Sequence variants of a nanobody against a streptococcal type VII secretion protein

The starting nanobody covers a continuous face of the target made of strand and helix. Along one strand, target residues Ile14, Asp16 and Lys18 exchange backbone hydrogen bonds with the third binding loop (CDR3) of the binder. Beside them, target Tyr15, Leu17, Leu31, Ser35, Phe36 and Met38 offer a largely nonpolar surface. Charged residues lie around it: Lys18 and Arg27 are basic, Asp16 and Glu34 acidic. The target is a type VII secretion protein from Streptococcus, and the sequence used may be a single domain of it. All structures and binding outcomes below are computed estimates, and only experiment could confirm them. Binder residues are numbered sequentially along the chain, not by an antibody scheme.

Target sequence: MKIITVGIKWREQIYDLKLPTQVSFKRVKELICESFSMMNQELPSHFDLQVTNKSIVFYDDDQIADFPLGNGDQLEIVGRKK

Starting binder sequence: QVQLQESGGGLVQAGGSLRLSCAASGTNLSLSLMGWYRQAPGKERELVASIFTERLTDYADSVKGRFTISRDNAKNTVYLQMNSLKPEDTAVYYCAVERILVALDEKESDYWGQGTQVTVSS

This is the structural model for those sequences.
């Protein structure tokens, strides 16, 4: 099982996320939501992850391992209204 | 406060089985990377098995096919089923938990149990 550590930015705060790469993007969003809920932090009900300085667009069924995401990459939680 | 309570160790004859348990409090194991490690006298601590979320598991080559890691999220407990035990499996076994998301200013992201002795006689 391969695990990477990435930065997660939300509202000017940065967190470290240990992410196994053999998961879907949908699962990554679920893990983030559940983790922030455990920390009593609120997230938008719908959000995307934007990778800093990389042109990566994730769809829910995409596997993280298929993308050039690695240790030290920075992601930002960006809310969307729908 | 995260606390880990290990149990299930003991003395067993070669070929026997033991089931180790690690009960956690103060954290949700479904959001954690869990591992069993062991340390025999005079040796470095080594990873035996790890589990992430539901079914992402990994094993040391020396235990593949004999040991099975699993967890029960309702009981917040991780298990190590050890079958076909050999004298070489004699060690103190440790449960470790690592939270997958932590703020940068947090100092503690991993936690260890006290260890449980497993002794396999020939």
């Amino acid at each position: 099982m391969k695990i990477i550590t990435v930065g997660i930015k939300w509202r000017e705060q940065i967190y470290d996320l240990k992410l196994p790469t053999q998961v879907s993007f949908k699962r990554v969003k679920e893990l983030i939501c559940e983790s922030f809920s455990m920390m009593n932090q609120e997230l938008p009900s719908h959000f995307d992850l934007q990778v800093t300085n990389k042109s990566i667009v994730f769809y829910d069924d995409d596997q993280i391992a298929d993308f050039p995401l690695g240790n030290g990459d920075q992601l930002e939680i960006v809310g969307r209204k729908k | 406060q995260v606390q880990l309570q290990e149990s299930g160790g003991g003395l067993v004859q070669a070929g026997g089985s033991l089931r180790l348990s690690c009960a956690a409090s103060g954290t949700n194991l479904s959001l954690s990377l869990m591992g069993w490690y062991r340390q025999a006298p005079g040796k470095e601590r080594e990873l035996v098995a790890s589990i992430f979320t539901e079914r992402l598991t990994d094993y040391a080559d020396s235990v593949k096919g004999r040991f099975t890691i699993s967890r029960d999220n309702a009981k917040n407990t991780v298990y190590l089923q050890m079958n076909s035990l050999k004298p070489e499996d004699t060690a103190v076994y440790y449960c470790a938990v690592e939270r997958i998301l932590v703020a940068l200013d947090e100092k503690e992201s991993d936690y260890w149990g006290q260890g449980t002795q497993v002794t396999v006689s020939s």

Each variant is compared with the template, the best-ranked design so far, which at first is the starting binder.

The first variant carries p.Leu56Ala, in CDR2. In the template, Leu56 lies against Met1 and Gln22 of the target. If p.Leu56Ala is applied to the binder, binding is predicted to stay flat, and the template is kept. Ala56 touches Met1 and Pro20, while binder Phe52 gains Leu19 and binder Asp58 loses its side-chain hydrogen bond to the backbone of Met1. The position is probably peripheral enough to tolerate a smaller side chain.

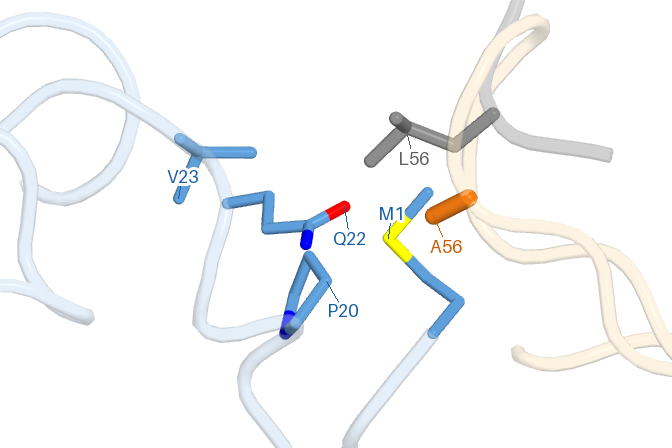
Close-up of p.Leu56Ala, with the old side chain in gray, the new one in orange and target residues Met1, Pro20, Gln22 and Val23 in blue. Only one of the repeated predictions is pictured each time, with dashes for its possible hydrogen bonds; the text goes by what most predictions agree on, which may be fewer bonds.

The next variant combines p.Leu33Ile in CDR1 with p.Leu101Val in CDR3. Leu33 contacts target Ile3; Leu101 sits among target Tyr15, Leu17, Ser35 and Phe36. p.Leu33Ile/p.Leu101Val against the target: predicted unfavorable, so the template stands. Ile33 keeps Ile3, but Val101 no longer reaches Leu17. Binder Ile100 also loses Leu17, and binder Leu56 loses Met1. The shorter valine may fill the nonpolar surface less well, though the two substitutions are not separated.

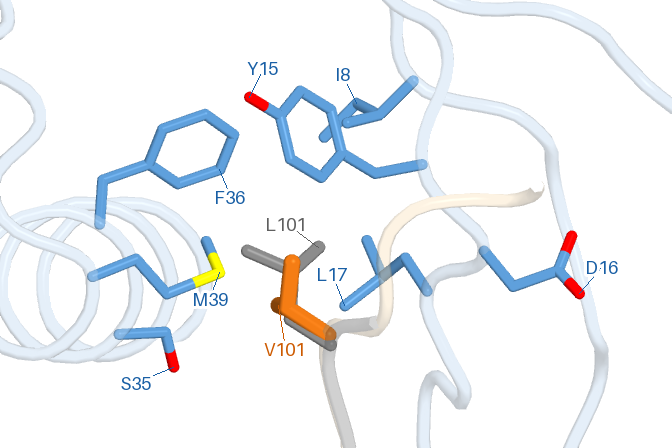
Close-up of p.Leu101Val, with target residues Ile8, Tyr15, Asp16, Leu17, Ser35, Phe36 and Met39.

A further variant joins p.Leu31Phe in CDR1 to p.Glu98Trp in CDR3. Binder Leu31 rests on target Glu34 and Met38, and Glu98 forms a salt bridge with target Lys18. What p.Leu31Phe/p.Glu98Trp produces, where the target is concerned, is much weaker predicted binding; the template is unchanged. The model gives no reliable placement for either new residue, so contacts cannot explain the result. Tryptophan does remove the negative charge that faced Lys18, which may contribute.

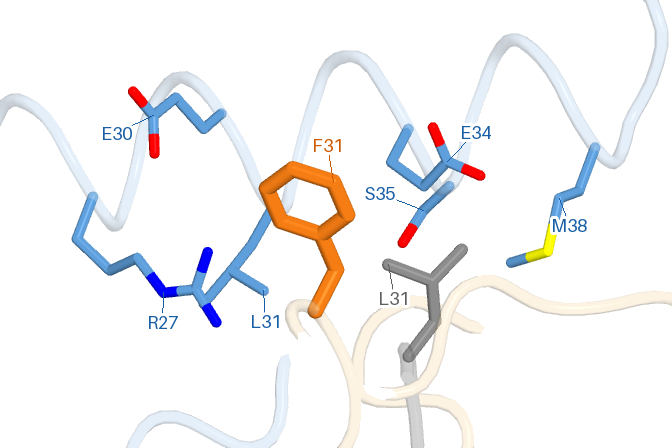
Close-up of p.Leu31Phe, with target residues Arg27, Glu30, Leu31, Glu34, Ser35 and Met38.

In CDR3, p.Ile100His replaces a residue whose side chain lies against target Leu17 and Leu31 and whose backbone hydrogen-bonds with that of Lys18. If p.Ile100His is applied to the binder, binding is predicted to go down sharply, and the template is retained. The new pose is too uncertain for its contacts to be read. A plausible reason is that polar histidine is a poor substitute for isoleucine between two leucines.

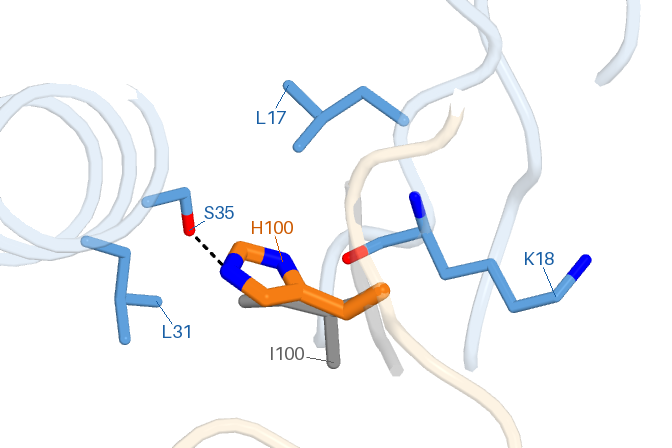
Close-up of p.Ile100His, with target residues Leu17, Lys18, Leu31 and Ser35.

The same position changes again in p.Phe52Val/p.Ile100Val. Phe52, in CDR2, covers target Met1, Pro20 and Leu31, and Ile100 has the contacts just described. p.Phe52Val/p.Ile100Val against the target: unfavorable by prediction, and not carried forward. Again the modelled interface is not dependable. Both valines are smaller than the residues they replace, so lost nonpolar contact is a reasonable guess, but the share of each remains unknown.

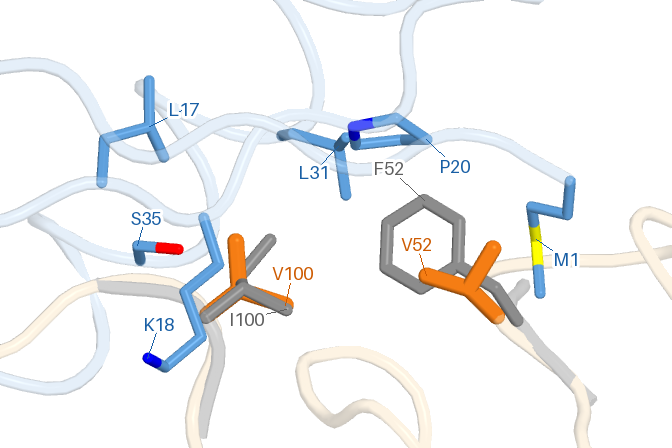
Close-up of p.Phe52Val and p.Ile100Val, with target residues Met1, Leu17, Lys18, Pro20, Leu31 and Ser35.

The variant p.Asp58Phe lies in CDR2, where the side chain of Asp58 hydrogen-bonds to the backbone of target Met1 and also rests against that residue. What p.Asp58Phe produces, where the target is concerned, is weaker predicted binding, and the template stays. Phe58 still touches Met1, without the hydrogen bond, and binder Leu56 loses its own contact there. The bulk of phenylalanine may crowd this edge. The lost hydrogen bond alone is a weak explanation, since p.Leu56Ala loses it too at no predicted cost.

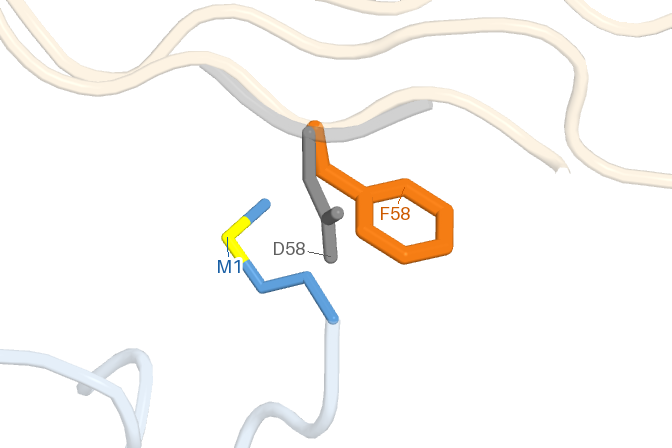
Close-up of p.Asp58Phe, with the old binder laid onto the new pose and target residue Met1.

In CDR3, p.Ala103Leu enlarges a small side chain that touches target Tyr15. If p.Ala103Leu is applied to the binder, binding is expected to stay flat, so the template is kept. Leu103 holds Tyr15 and adds target Gln13. Nonpolar contact with a polar glutamine probably brings little.

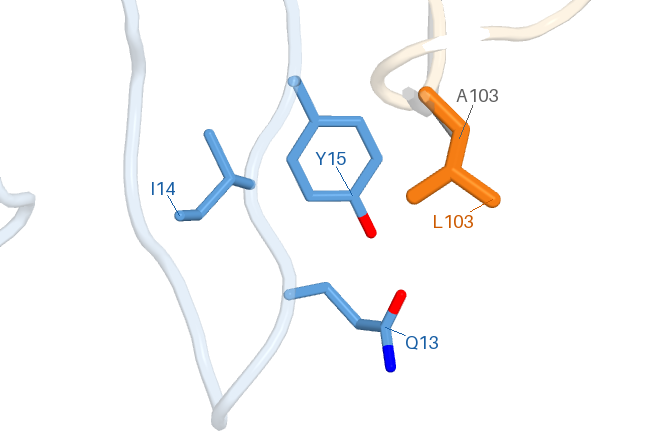
Close-up of p.Ala103Leu, with target residues Gln13, Ile14 and Tyr15.

The variant p.Glu98Asp shortens the acidic residue that pairs with target Lys18. p.Glu98Asp against the target: no predicted effect, and no change of template. Asp98 keeps both the salt bridge and the packing against Lys18. Retaining the negative charge likely accounts for this.

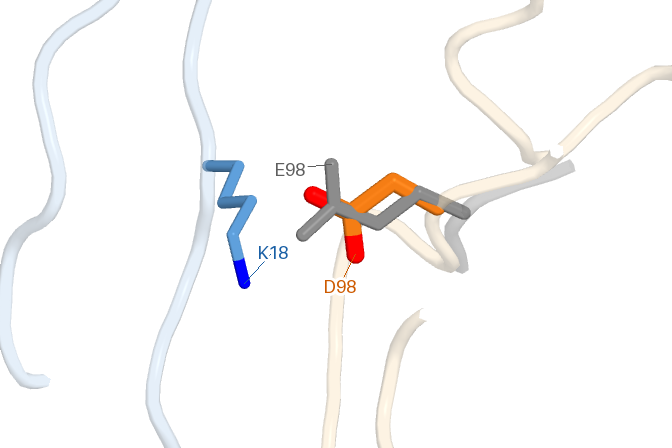
Close-up of p.Glu98Asp, with target residue Lys18.

Position 56 returns with p.Leu56Asn, replacing the leucine that touches target Met1 and Gln22. What p.Leu56Asn produces, where the target is concerned, is essentially unaltered predicted binding, and the template remains. The Asn56 side chain hydrogen-bonds to the backbone of Gln22 and still meets Met1, while Asp58 loses its hydrogen bond to Met1. One polar contact gained and one lost may roughly cancel.

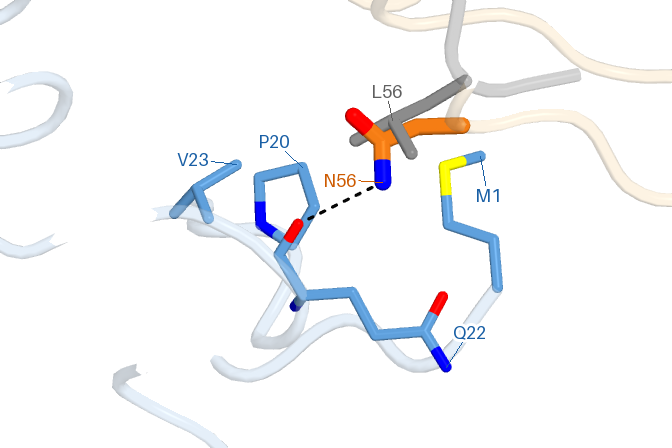
Close-up of p.Leu56Asn, with target residues Met1, Pro20, Gln22 and Val23.

Two neighbors in CDR2 change together in p.Thr53Val/p.Glu54Asp. Thr53 has only marginal contact with target Arg27 and Leu31, whereas Glu54 forms a salt bridge with Arg27. If p.Thr53Val/p.Glu54Asp is applied to the binder, binding is predicted to go up, and this variant becomes the template. Val53 now rests on Leu31, and Asp54 preserves the salt bridge. Phe52 gains Lys18 and Leu19, while Asp58 loses its hydrogen bond to Met1. Nonpolar valine plausibly suits Leu31 better than threonine does, but the gain belongs to the pair.

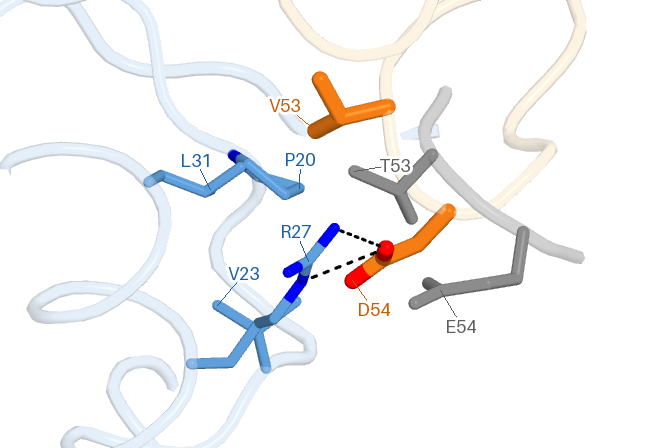
Close-up of p.Thr53Val and p.Glu54Asp, with target residues Pro20, Val23, Arg27 and Leu31.

On this new template, p.Leu31Tyr alters CDR1, where binder Leu31 now touches target Glu34, Ser35 and Met38. p.Leu31Tyr against the target: predicted unfavorable, and the substitution is dropped. Tyr31 keeps Glu34 and Met38 but loses Ser35, and binder Ile100 loses target Leu31. The larger aromatic ring may fit this spot less well than leucine.

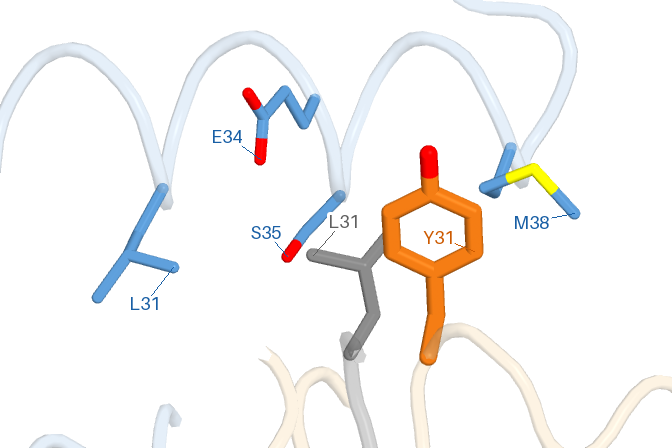
Close-up of p.Leu31Tyr, with target residues Leu31, Glu34, Ser35 and Met38.

The variant p.Leu104Arg, in CDR3, replaces a side chain that lies against target Ile14; the backbone of residue 104 also hydrogen-bonds with that of Ile14. What p.Leu104Arg produces, where the target is concerned, is tighter predicted binding, and it is carried into the template. Arg104 retains the Ile14 contacts and adds a salt bridge with target Asp16, although Phe52 loses Lys18. The pairing of opposite charges is the likely source of the gain.

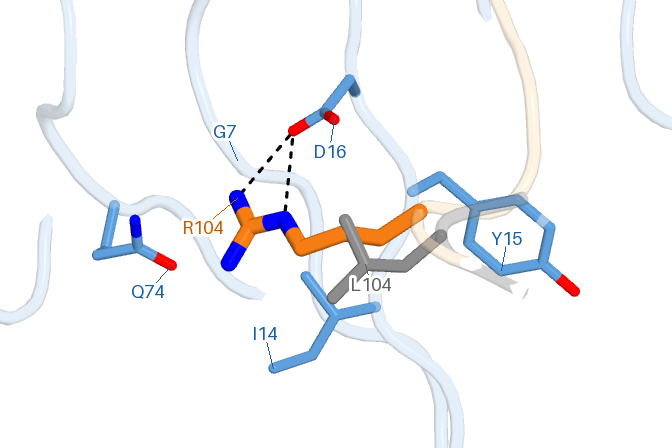
Close-up of p.Leu104Arg, with target residues Gly7, Ile14, Tyr15, Asp16 and Gln74.

Next come p.Leu31Arg and p.Leu101Ile together. Binder Leu31 contacts target Glu34, Ser35 and Met38; Leu101 contacts Tyr15, Leu17, Ser35 and Phe36. If p.Leu31Arg/p.Leu101Ile is applied to the binder, binding is predicted to go down steeply, and the template is kept. Arg31 gains a salt bridge with Glu34 but loses Ser35, and Ile101 adds Met39 to its former contacts. Elsewhere, Asn28 loses Met38, and Phe52 gives up Leu19 and Leu31 for Ile3. These modest losses do not fully explain so large a drop.

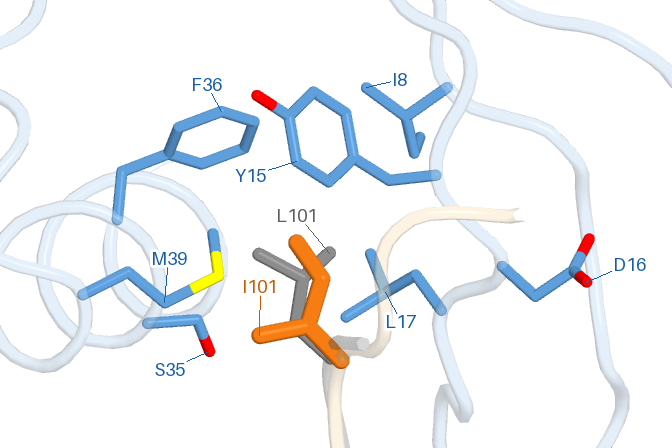
Close-up of p.Leu101Ile, with target residues Ile8, Tyr15, Asp16, Leu17, Ser35, Phe36 and Met39.

The substitution p.Leu101Ile recurs beside p.Val53Asn. Val53 touches target Leu31, and Leu101 has the same four contacts as before. p.Val53Asn/p.Leu101Ile against the target: strongly unfavorable by prediction, leaving the template as it was. Asn53 makes only fleeting contact with Arg27, Ile101 keeps all four partners, and Phe52 loses Leu19. Polar asparagine probably forfeits the nonpolar contact with Leu31, but a contribution from Ile101 cannot be excluded.

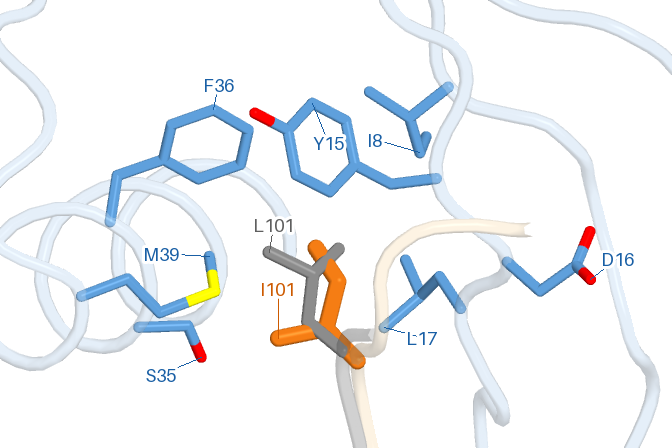
Close-up of p.Leu101Ile beside p.Val53Asn, with target residues Ile8, Tyr15, Asp16, Leu17, Ser35, Phe36 and Met39.

Position 100 is revisited with p.Ile100Met, again replacing the side chain between target Leu17 and Leu31. What p.Ile100Met produces, where the target is concerned, is tighter predicted binding, and it enters the template. Met100 keeps both leucines and the backbone hydrogen bond with Lys18. Nearby, Leu33 gains Lys18; Phe52 gains Ile3 and Lys18 but loses Met1 and Leu31; Leu56 loses Pro20. Methionine's longer, flexible nonpolar chain may suit this surface.

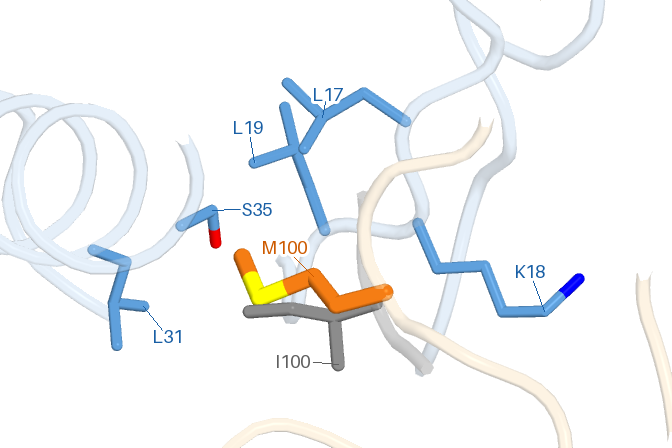
Close-up of p.Ile100Met, with target residues Leu17, Lys18, Leu19, Leu31 and Ser35.

The variant p.Asn28Asp/p.Asp54Pro spans CDR1 and CDR2. Asn28 rests on target Met38, and Asp54 holds the salt bridge with Arg27. If p.Asn28Asp/p.Asp54Pro is applied to the binder, binding is predicted to fall heavily, and the template is unchanged. Asp28 has little left of the Met38 contact, and Pro54 has no lasting contact at all. Leu31 loses Ser35, Leu33 loses Lys18 and Phe52 loses Ile3, while Leu56 gains Gln22 and Met100 gains Pro20. Uncharged proline cannot pair with Arg27, a likely though not isolated cause.

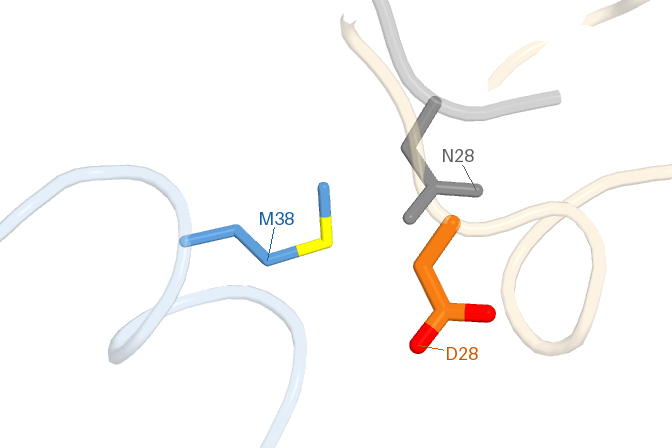
Close-up of p.Asn28Asp, with target residue Met38.

In p.Asp58Glu, one acid replaces another in CDR2; in the current template, Asp58 has no lasting contact with the target. p.Asp58Glu against the target: no predicted effect, and the template is retained. Glu58 makes no lasting contact either, which fits the result.

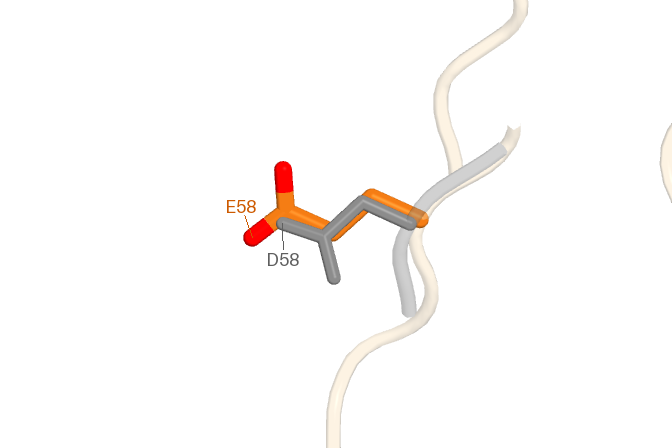
Close-up of p.Asp58Glu, where no target residue is close enough to be drawn.

The best design overall is therefore the template carrying p.Thr53Val, p.Glu54Asp, p.Ile100Met and p.Leu104Arg, with predicted binding far better than that of the starting binder.

Final binder sequence: QVQLQESGGGLVQAGGSLRLSCAASGTNLSLSLMGWYRQAPGKERELVASIFVDRLTDYADSVKGRFTISRDNAKNTVYLQMNSLKPEDTAVYYCAVERMLVARDEKESDYWGQGTQVTVSS

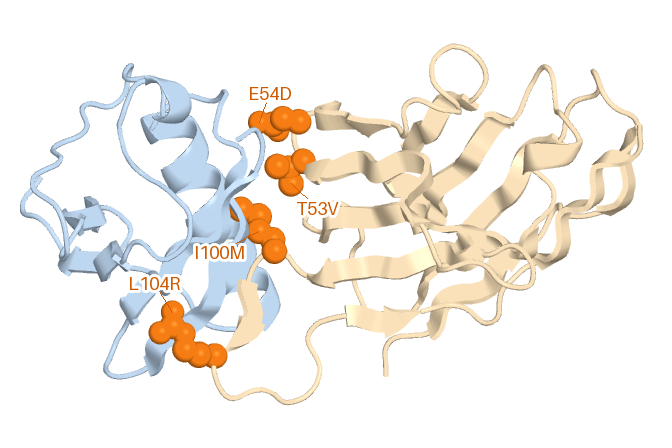
The whole final complex, with the target in pale blue, the binder in pale orange and the side chains that differ from the start as orange spheres.

The predictions favor a binder that lines its CDR3 backbone along target residues Ile14 to Lys18 and matches the side chains on either side. Position 100 wants a long nonpolar residue: methionine ranks above isoleucine, and histidine far below it. Position 101 appears best left as leucine, although valine and isoleucine were tried only alongside other changes. Position 31 also favors leucine, since tyrosine alone weakens predicted binding; phenylalanine and arginine fare badly in combinations. At position 53, valine against target Leu31 looks useful, with the same reservation about paired changes.

Charge should answer charge. An acid at position 98 faces Lys18, with glutamate and aspartate equivalent; an acid at position 54 faces Arg27; and arginine at position 104 meets Asp16. Removing either acid accompanies a large predicted loss, though never as the only change. Positions 56 and 103 tolerate the substitutions tried and offer little leverage. Position 58 accepts either acid but not phenylalanine. What the predictions advise against is polarity between Leu17 and Leu31, bulk at position 58, and the loss of an acid facing Lys18 or Arg27.